Designing a Minibinder for the Dehydratase FabZ

A site built from a beta strand and a neighbouring nonpolar patch poses two chemical problems at once. A binder must align its backbone with the strand's hydrogen-bonding groups, and from that same position its side chains must fit the surrounding surface. Here the target is 3-hydroxyacyl-[acyl-carrier-protein] dehydratase FabZ from Alphaproteobacteria, and the design is a 65-residue minibinder. All structures and binding effects below are predicted by computation, and none is an experimental finding.

Target sequence: MNKNITLEYNDIIKLIPHRHPFLMIDKIENLEENKKAIGIKMVSINEEYFKGHFPEYPVMPGVLIVEAMAQTAACLVSYSNKDYQGKKIVFLTGVDEAKFKKPIIPGNSVSLEVSFLNSRKNFFKFSGKAIVKNQVMAIANFSAMLTV

Starting binder sequence: GVRFERDGNRLTATLERDGDSARVILEFDPATRLQSSMRRRATSPELAREVLAAAHAEFHRRFMN

Structure prediction before any mutation:
Amino acid sequence: MNKNITLEYNDIIKLIPHRHPFLMIDKIENLEENKKAIGIKMVSINEEYFKGHFPEYPVMPGVLIVEAMAQTAACLVSYSNKDYQGKKIVFLTGVDEAKFKKPIIPGNSVSLEVSFLNSRKNFFKFSGKAIVKNQVMAIANFSAMLTV
Amino acid sequence: GVRFERDGNRLTATLERDGDSARVILEFDPATRLQSSMRRRATSPELAREVLAAAHAEFHRRFMN
């Protein structure tokens, strides 16, 4: 029987140091230790970045979509290894390629599907997808360095 | 600091400091008027954050006003 691990906001802030307004994810679903996790981002018109991006056409910036994937990945690693929980975590050292296929807009519920690929020492590689209503809005392969 | 180069719809930002480096490449899609892709590589987490922040601001200024 598969265990369906869900992490709520209060669980997430114990795992990673990010806080409002830079904390991008609201929830983690379907976490499988050392393998994958789904970050949930509820996109609201009230988010600060929409003031400048763009007043006439609110679109979630691509860099923040990748950041949200990275924060999901950080939760996955931190949950899977208690020695990293709550410690200094330096996330995004490389984005091999991120493609932004469709815009993410206010009112969207975004699933950030992140899979662990491999690691060497404190460097971790991941693949990610941002999905809205079963459509892939963005994809990325990225790497992060985690320190203790 | 950060050095910028533009080639058509591509903006490249580079930051080098004391043996470390970071580079980000952003692409603009004129059909959607939005950023279509990003690549980033860095030897230092601090430089990675700095170059990305600078690149995003400069990309917005050059392509999106």

The binder's fourth strand pairs with the target, its S36, M38, R40 and A42 making backbone hydrogen bonds to target F100, A98, V95 and T93, respectively. The binder's helix sets L52 against target V63 and H60 against target F54. Every substitution is in the binder, and each round starts from, and is compared with, the best design so far.

Round 1. With Q35->E in place, the target is predicted to be engaged about as well as before. Both side chains lie against target F100, and binder S37 gains a contact with target K99. Glutamate has nearly the shape of glutamine, which may matter more here than charge. Q35 stays.

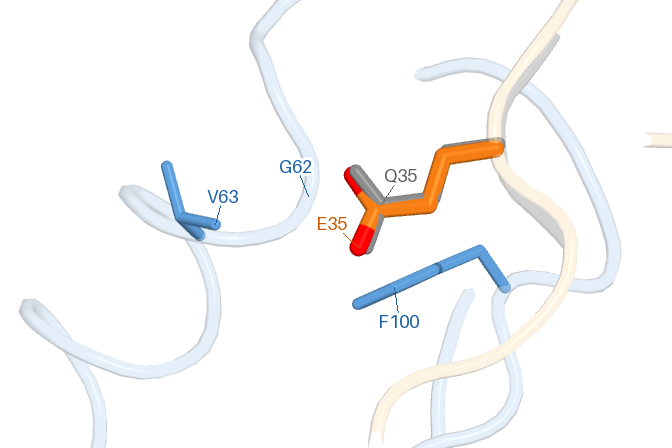
Q35->E is shown with the old side chain in gray, the new one in orange, and target G62, V63 and F100 in blue. Throughout, dashed lines are the polar contacts of just the one model drawn; some don't hold up in repeat predictions, and the text doesn't count them.

Round 2. The M38->W variant is predicted to be a weaker binder. Methionine nestles among target V63, V66, V95 and F100, whereas the variant has no reliable bound arrangement. A rigid indole is probably too bulky for a space that suits a slender, flexible chain. M38 stays.

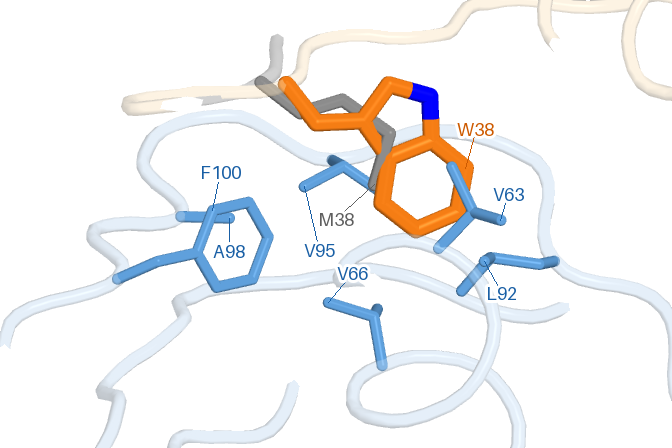
M38->W is shown with target V63, V66, V95 and F100.

Round 3. For A42->Y, computed binding is lower. Alanine's backbone bonds to target T93 at one end of the paired strand, but the tyrosine variant cannot be placed with confidence. There may be too little room for a ring, and alanine is retained.

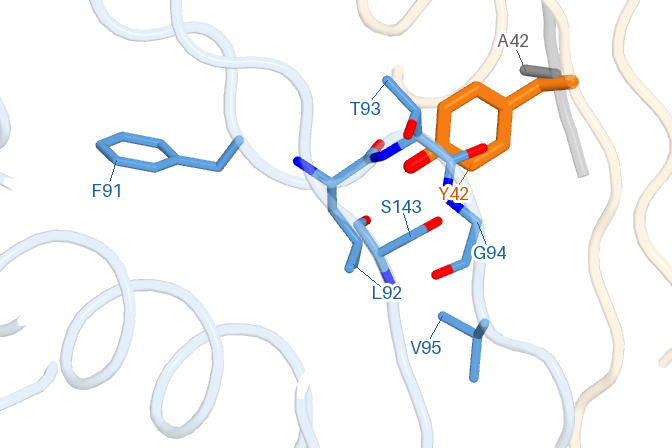
A42->Y is laid onto the earlier design's pose, beside target F91, T93 and S143.

Round 4. Swap in R39->K and the design is expected to bind much like the best design so far. Lysine keeps arginine's contacts with target D96 and E97 but loses the salt bridge to E97. That particular bridge seems dispensable, at least while a positive charge remains. R39 stays.

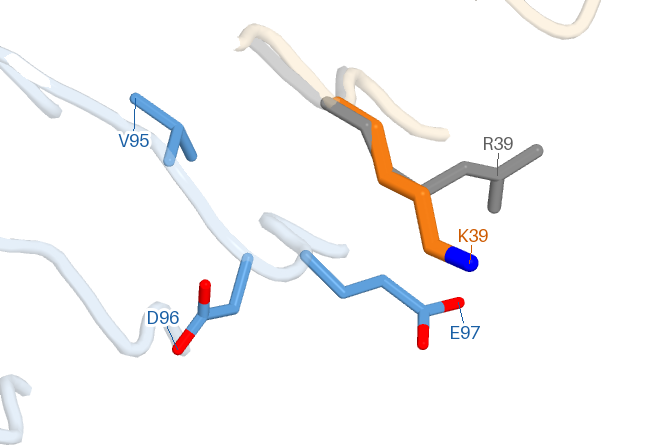
R39->K is shown with target V95, D96 and E97.

Round 5. Computationally, the binder carrying M38->V binds less favorably, and is set aside. Its position on the target is uncertain. Valine is nonpolar but short and branched, so it probably cannot reach into the cluster around target V63 and F100. Taken with tryptophan, this suggests that shape matters here as well as hydrophobicity.

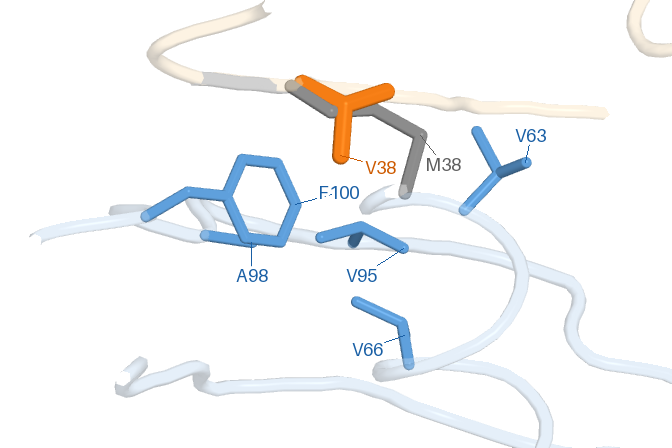
M38->V is shown with target V63, V66, V95 and F100.

Round 6. With H60->R in place, the target is engaged about equally well in the model. Histidine rests on target F54, while arginine finds no lasting partner, so the ring contact appears to contribute little. The substitution is not kept.

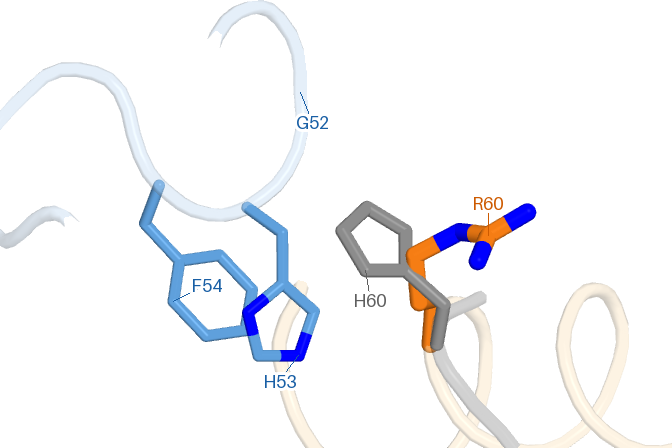
H60->R is shown with target G52, H53 and F54.

Round 7. The variant with S36->Y and A42->N is predicted to be a far weaker binder. The original small residues make backbone bonds to target F100 and T93, at opposite ends of the pairing, and the variant yields no dependable complex. Larger side chains may hold the strands apart, though neither substitution can be blamed separately. Both are dropped.

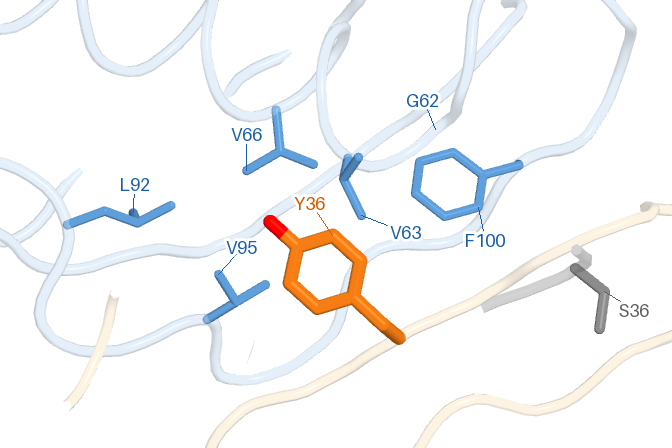
S36->Y is laid onto the earlier design's pose, with target G62, V63, V66 and F100.

Round 8. For R40->L, predicted binding is higher. Leucine gives up arginine's hydrogen bond to the backbone of target L92, but keeps the backbone pairing with V95 and extends its packing from L92 and V95 to T93 and G94. Elsewhere, binder P45 meets target T93 and binder H56 meets target P61, while binder R39 leaves target D96. A compact hydrocarbon likely suits this uncharged stretch better than a guanidinium group, which is costly to strip of water. L40 is carried forward.

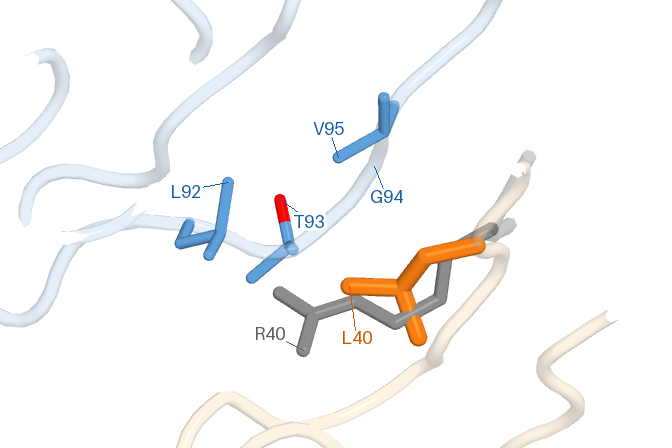
R40->L is shown with target L92, T93, G94 and V95.

Round 9. Swap in L34->R and the design becomes a stronger binder in the prediction. Leucine lies against target Y57, whereas arginine reaches target P103. A long chain with a polar tip may be better suited to these loops at the edge of the site. R34 is carried forward.

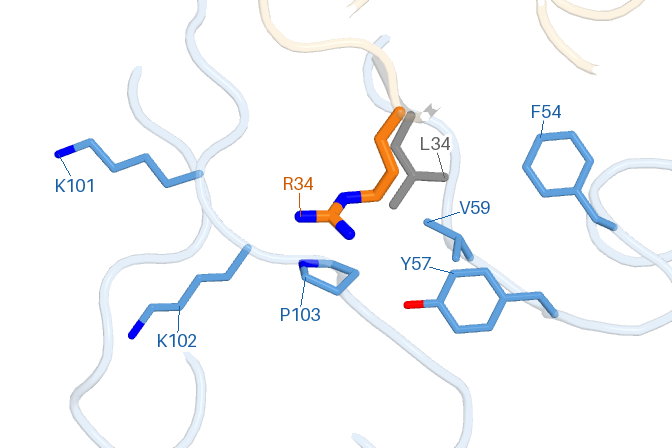
L34->R is shown with target Y57, V59, K101, K102 and P103.

Round 10. Computationally, the binder carrying H56->W binds more favorably than the best design so far. Tryptophan keeps this helix position's contacts with target P61 and V63 and adds target H53. Binder R34 gains a hydrogen bond to target Y57, and binder P45 reaches target T147, while binder M38, R49 and L52 lose touch with target V95, F91 and V63, respectively. With so many shifts, the gain cannot be assigned simply to the larger ring. W56 is carried forward.

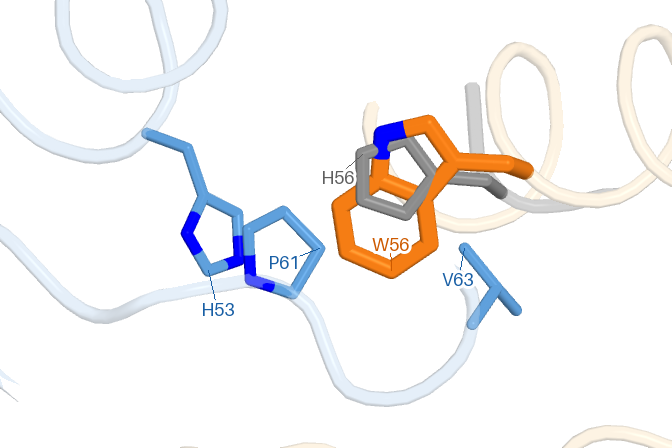
H56->W is shown with target H53, P61 and V63.

Round 11. With H60->N in place, predicted engagement is about the same. Histidine by now lies against target H53 and bonds to the backbone of target G52. Asparagine only grazes target H53 and F54, and the bond from binder R34 to target Y57 disappears. Again the contacts of position 60 seem to count for little. H60 stays.

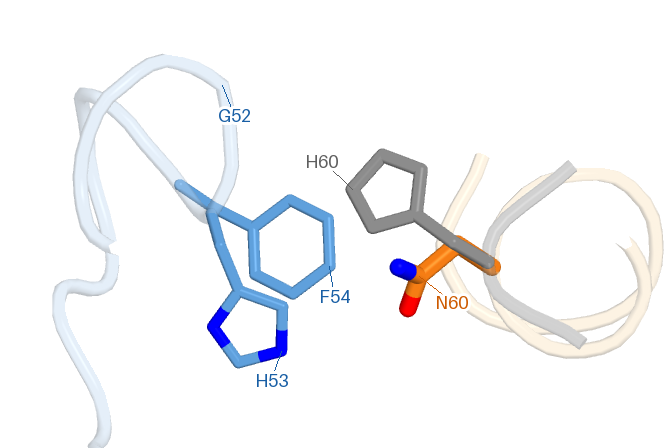
H60->N is shown with target G52, H53 and F54.

Round 12. The variant with M38->N and R39->H is modelled as a far weaker binder, and is discarded. Methionine's packing on target V63 and F100 and arginine's salt bridge to target E97 give way to an ill-defined complex. A polar amide in a nonpolar cluster is a plausible cause, but losing the positive charge may also contribute.

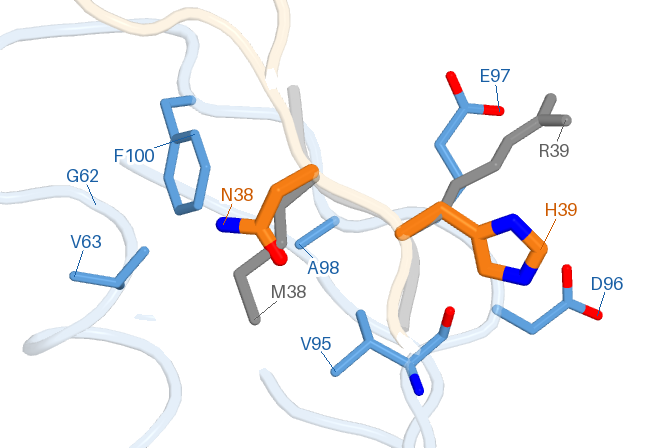
M38->N and R39->H are laid onto the earlier design's pose, with target V63, D96, E97 and F100.

Round 13. For L40->P, computed binding is far lower. Leucine covers target L92 through V95 and pairs with the V95 backbone, while the variant has no trustworthy placement. Proline lacks an amide hydrogen and distorts strands, so it probably breaks the pairing itself. L40 stays.

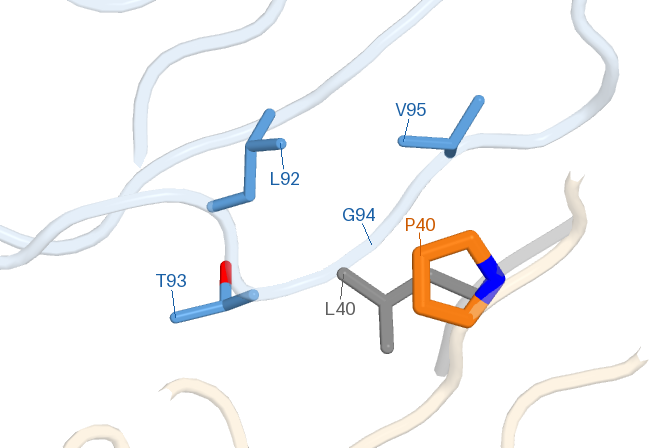
L40->P is shown with target L92, T93, G94 and V95.

Round 14. Swap in R49->K and the design is expected to bind more weakly. Neither residue holds a steady contact with the target from this helix position. Binder R34 loses its bond to target Y57, but that also happens without penalty in round 11, so the contacts do not explain the result. R49 stays.

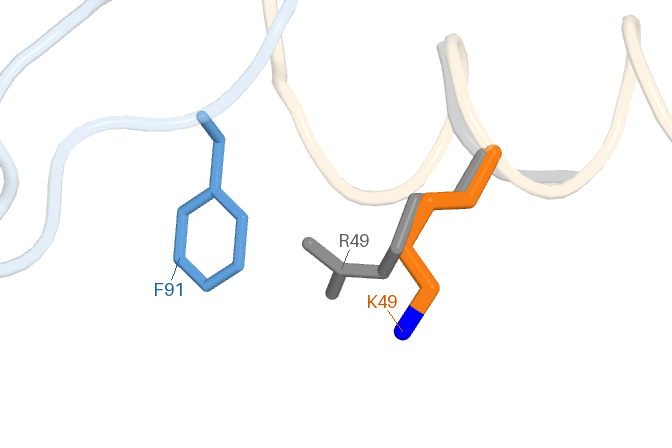
R49->K is shown with target F91.

Round 15. Computationally, the binder carrying W56->N and H60->N binds more favorably. Of tryptophan's partners, N56 keeps only target V63, and N60 loses the bond to target G52 and merely brushes target H53. However, binder L26 now meets target V63, binder M38 regains target V95, and binder R34 trades its bond to target Y57 for one to the backbone of target F100. Since H60->N alone changes little, the gain points to W56->N, at least alongside N60. The smaller residue may let the binder's strands settle more closely. Both substitutions are carried forward.

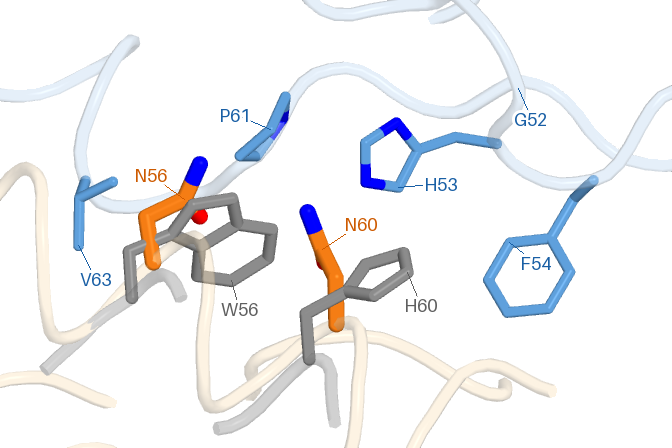
W56->N and H60->N are shown with target G52, H53, F54, P61 and V63.

Round 16. With S37->L in place, the target is predicted to be engaged far less well. Serine only skims target E97 through F100, yet the leucine variant has no convincing bound position. A lightly contacting residue may still need to be small or polar when it sits within the paired strand. S37 stays.

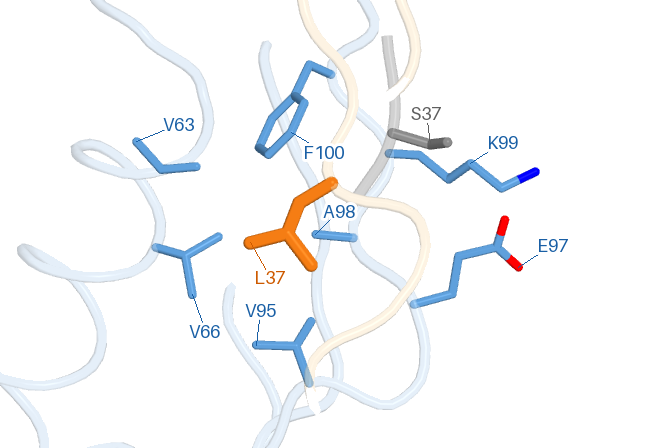
S37->L is laid onto the earlier design's pose, with target E97, A98, K99 and F100.

Round 17. The L40->H variant is predicted to be a far weaker binder. Histidine preserves the backbone bond and the packing on target L92 and V95, but loses T93 and G94. Binder A42 and P45 also part from target T93, and a new salt bridge from binder R41 to target D96 does not compensate. The flat, polar ring likely spoils the close fit around target T93. L40 stays.

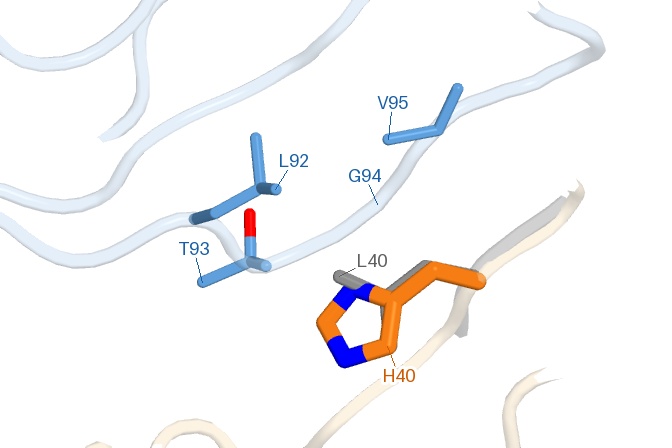
L40->H is shown with target L92, T93, G94 and V95.

Round 18. For S37->L with M38->R, computed binding is far lower. No well-defined complex replaces serine's light contacts and methionine's fit among target V63, V66, V95 and F100. Burying a charge there should be costly, but S37->L alone already gives a large loss, so arginine's share is unknown. Neither is kept.

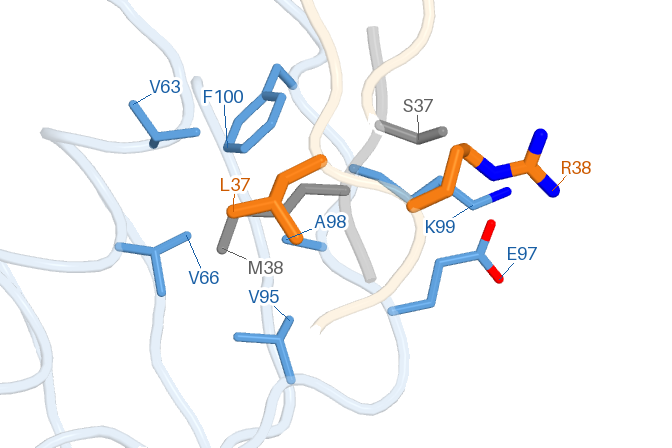
S37->L and M38->R are laid onto the earlier design's pose, with target V63, V66, V95, K99 and F100.

The best design overall is that of round 15. It carries L34->R, R40->L, H56->N and H60->N relative to the starting binder, and is predicted to bind far better, with a confidently modelled interface.

Final binder sequence: GVRFERDGNRLTATLERDGDSARVILEFDPATRRQSSMRLRATSPELAREVLAAANAEFNRRFMN

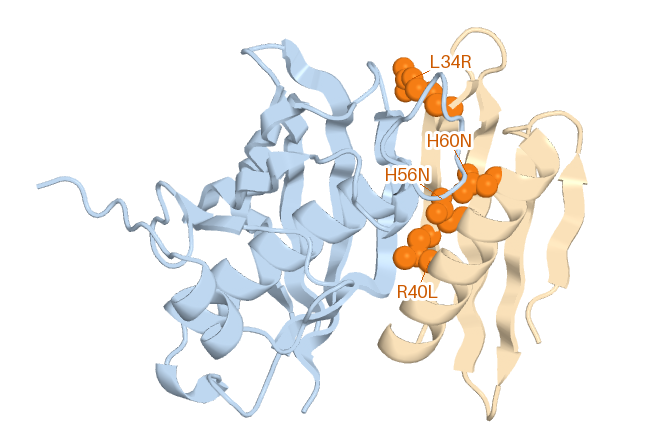
The final complex is shown with the target in pale blue, the binder in pale orange, and the side chains that differ from the start as orange spheres.

For this target, the predictions favor a binder strand whose positions 36, 38, 40 and 42 pair with the backbone of target F100, A98, V95 and T93. Binder position 38 does best with a flexible, unbranched nonpolar chain, methionine, among target V63, V66, V95 and F100. Position 40 does best with aliphatic leucine against target L92 through V95. Arginine is favored at binder position 34, where it finally lies against target V59, K102 and P103 and bonds to the backbone of F100 and K101.

Around this core, either arginine or lysine serves at binder position 39, beside target E97. In the binder's helix, P45 covers target F91, T93, M145 and T147, although its importance is untested. Asparagine is favored at 56 in the company of N60, position 60 is tolerant, and arginine is preferred to lysine at 49 for no evident reason. The predictions argue against bulky or short branched residues at 38, proline or histidine at 40, and large side chains in place of the small ones at 37, 42 and possibly 36.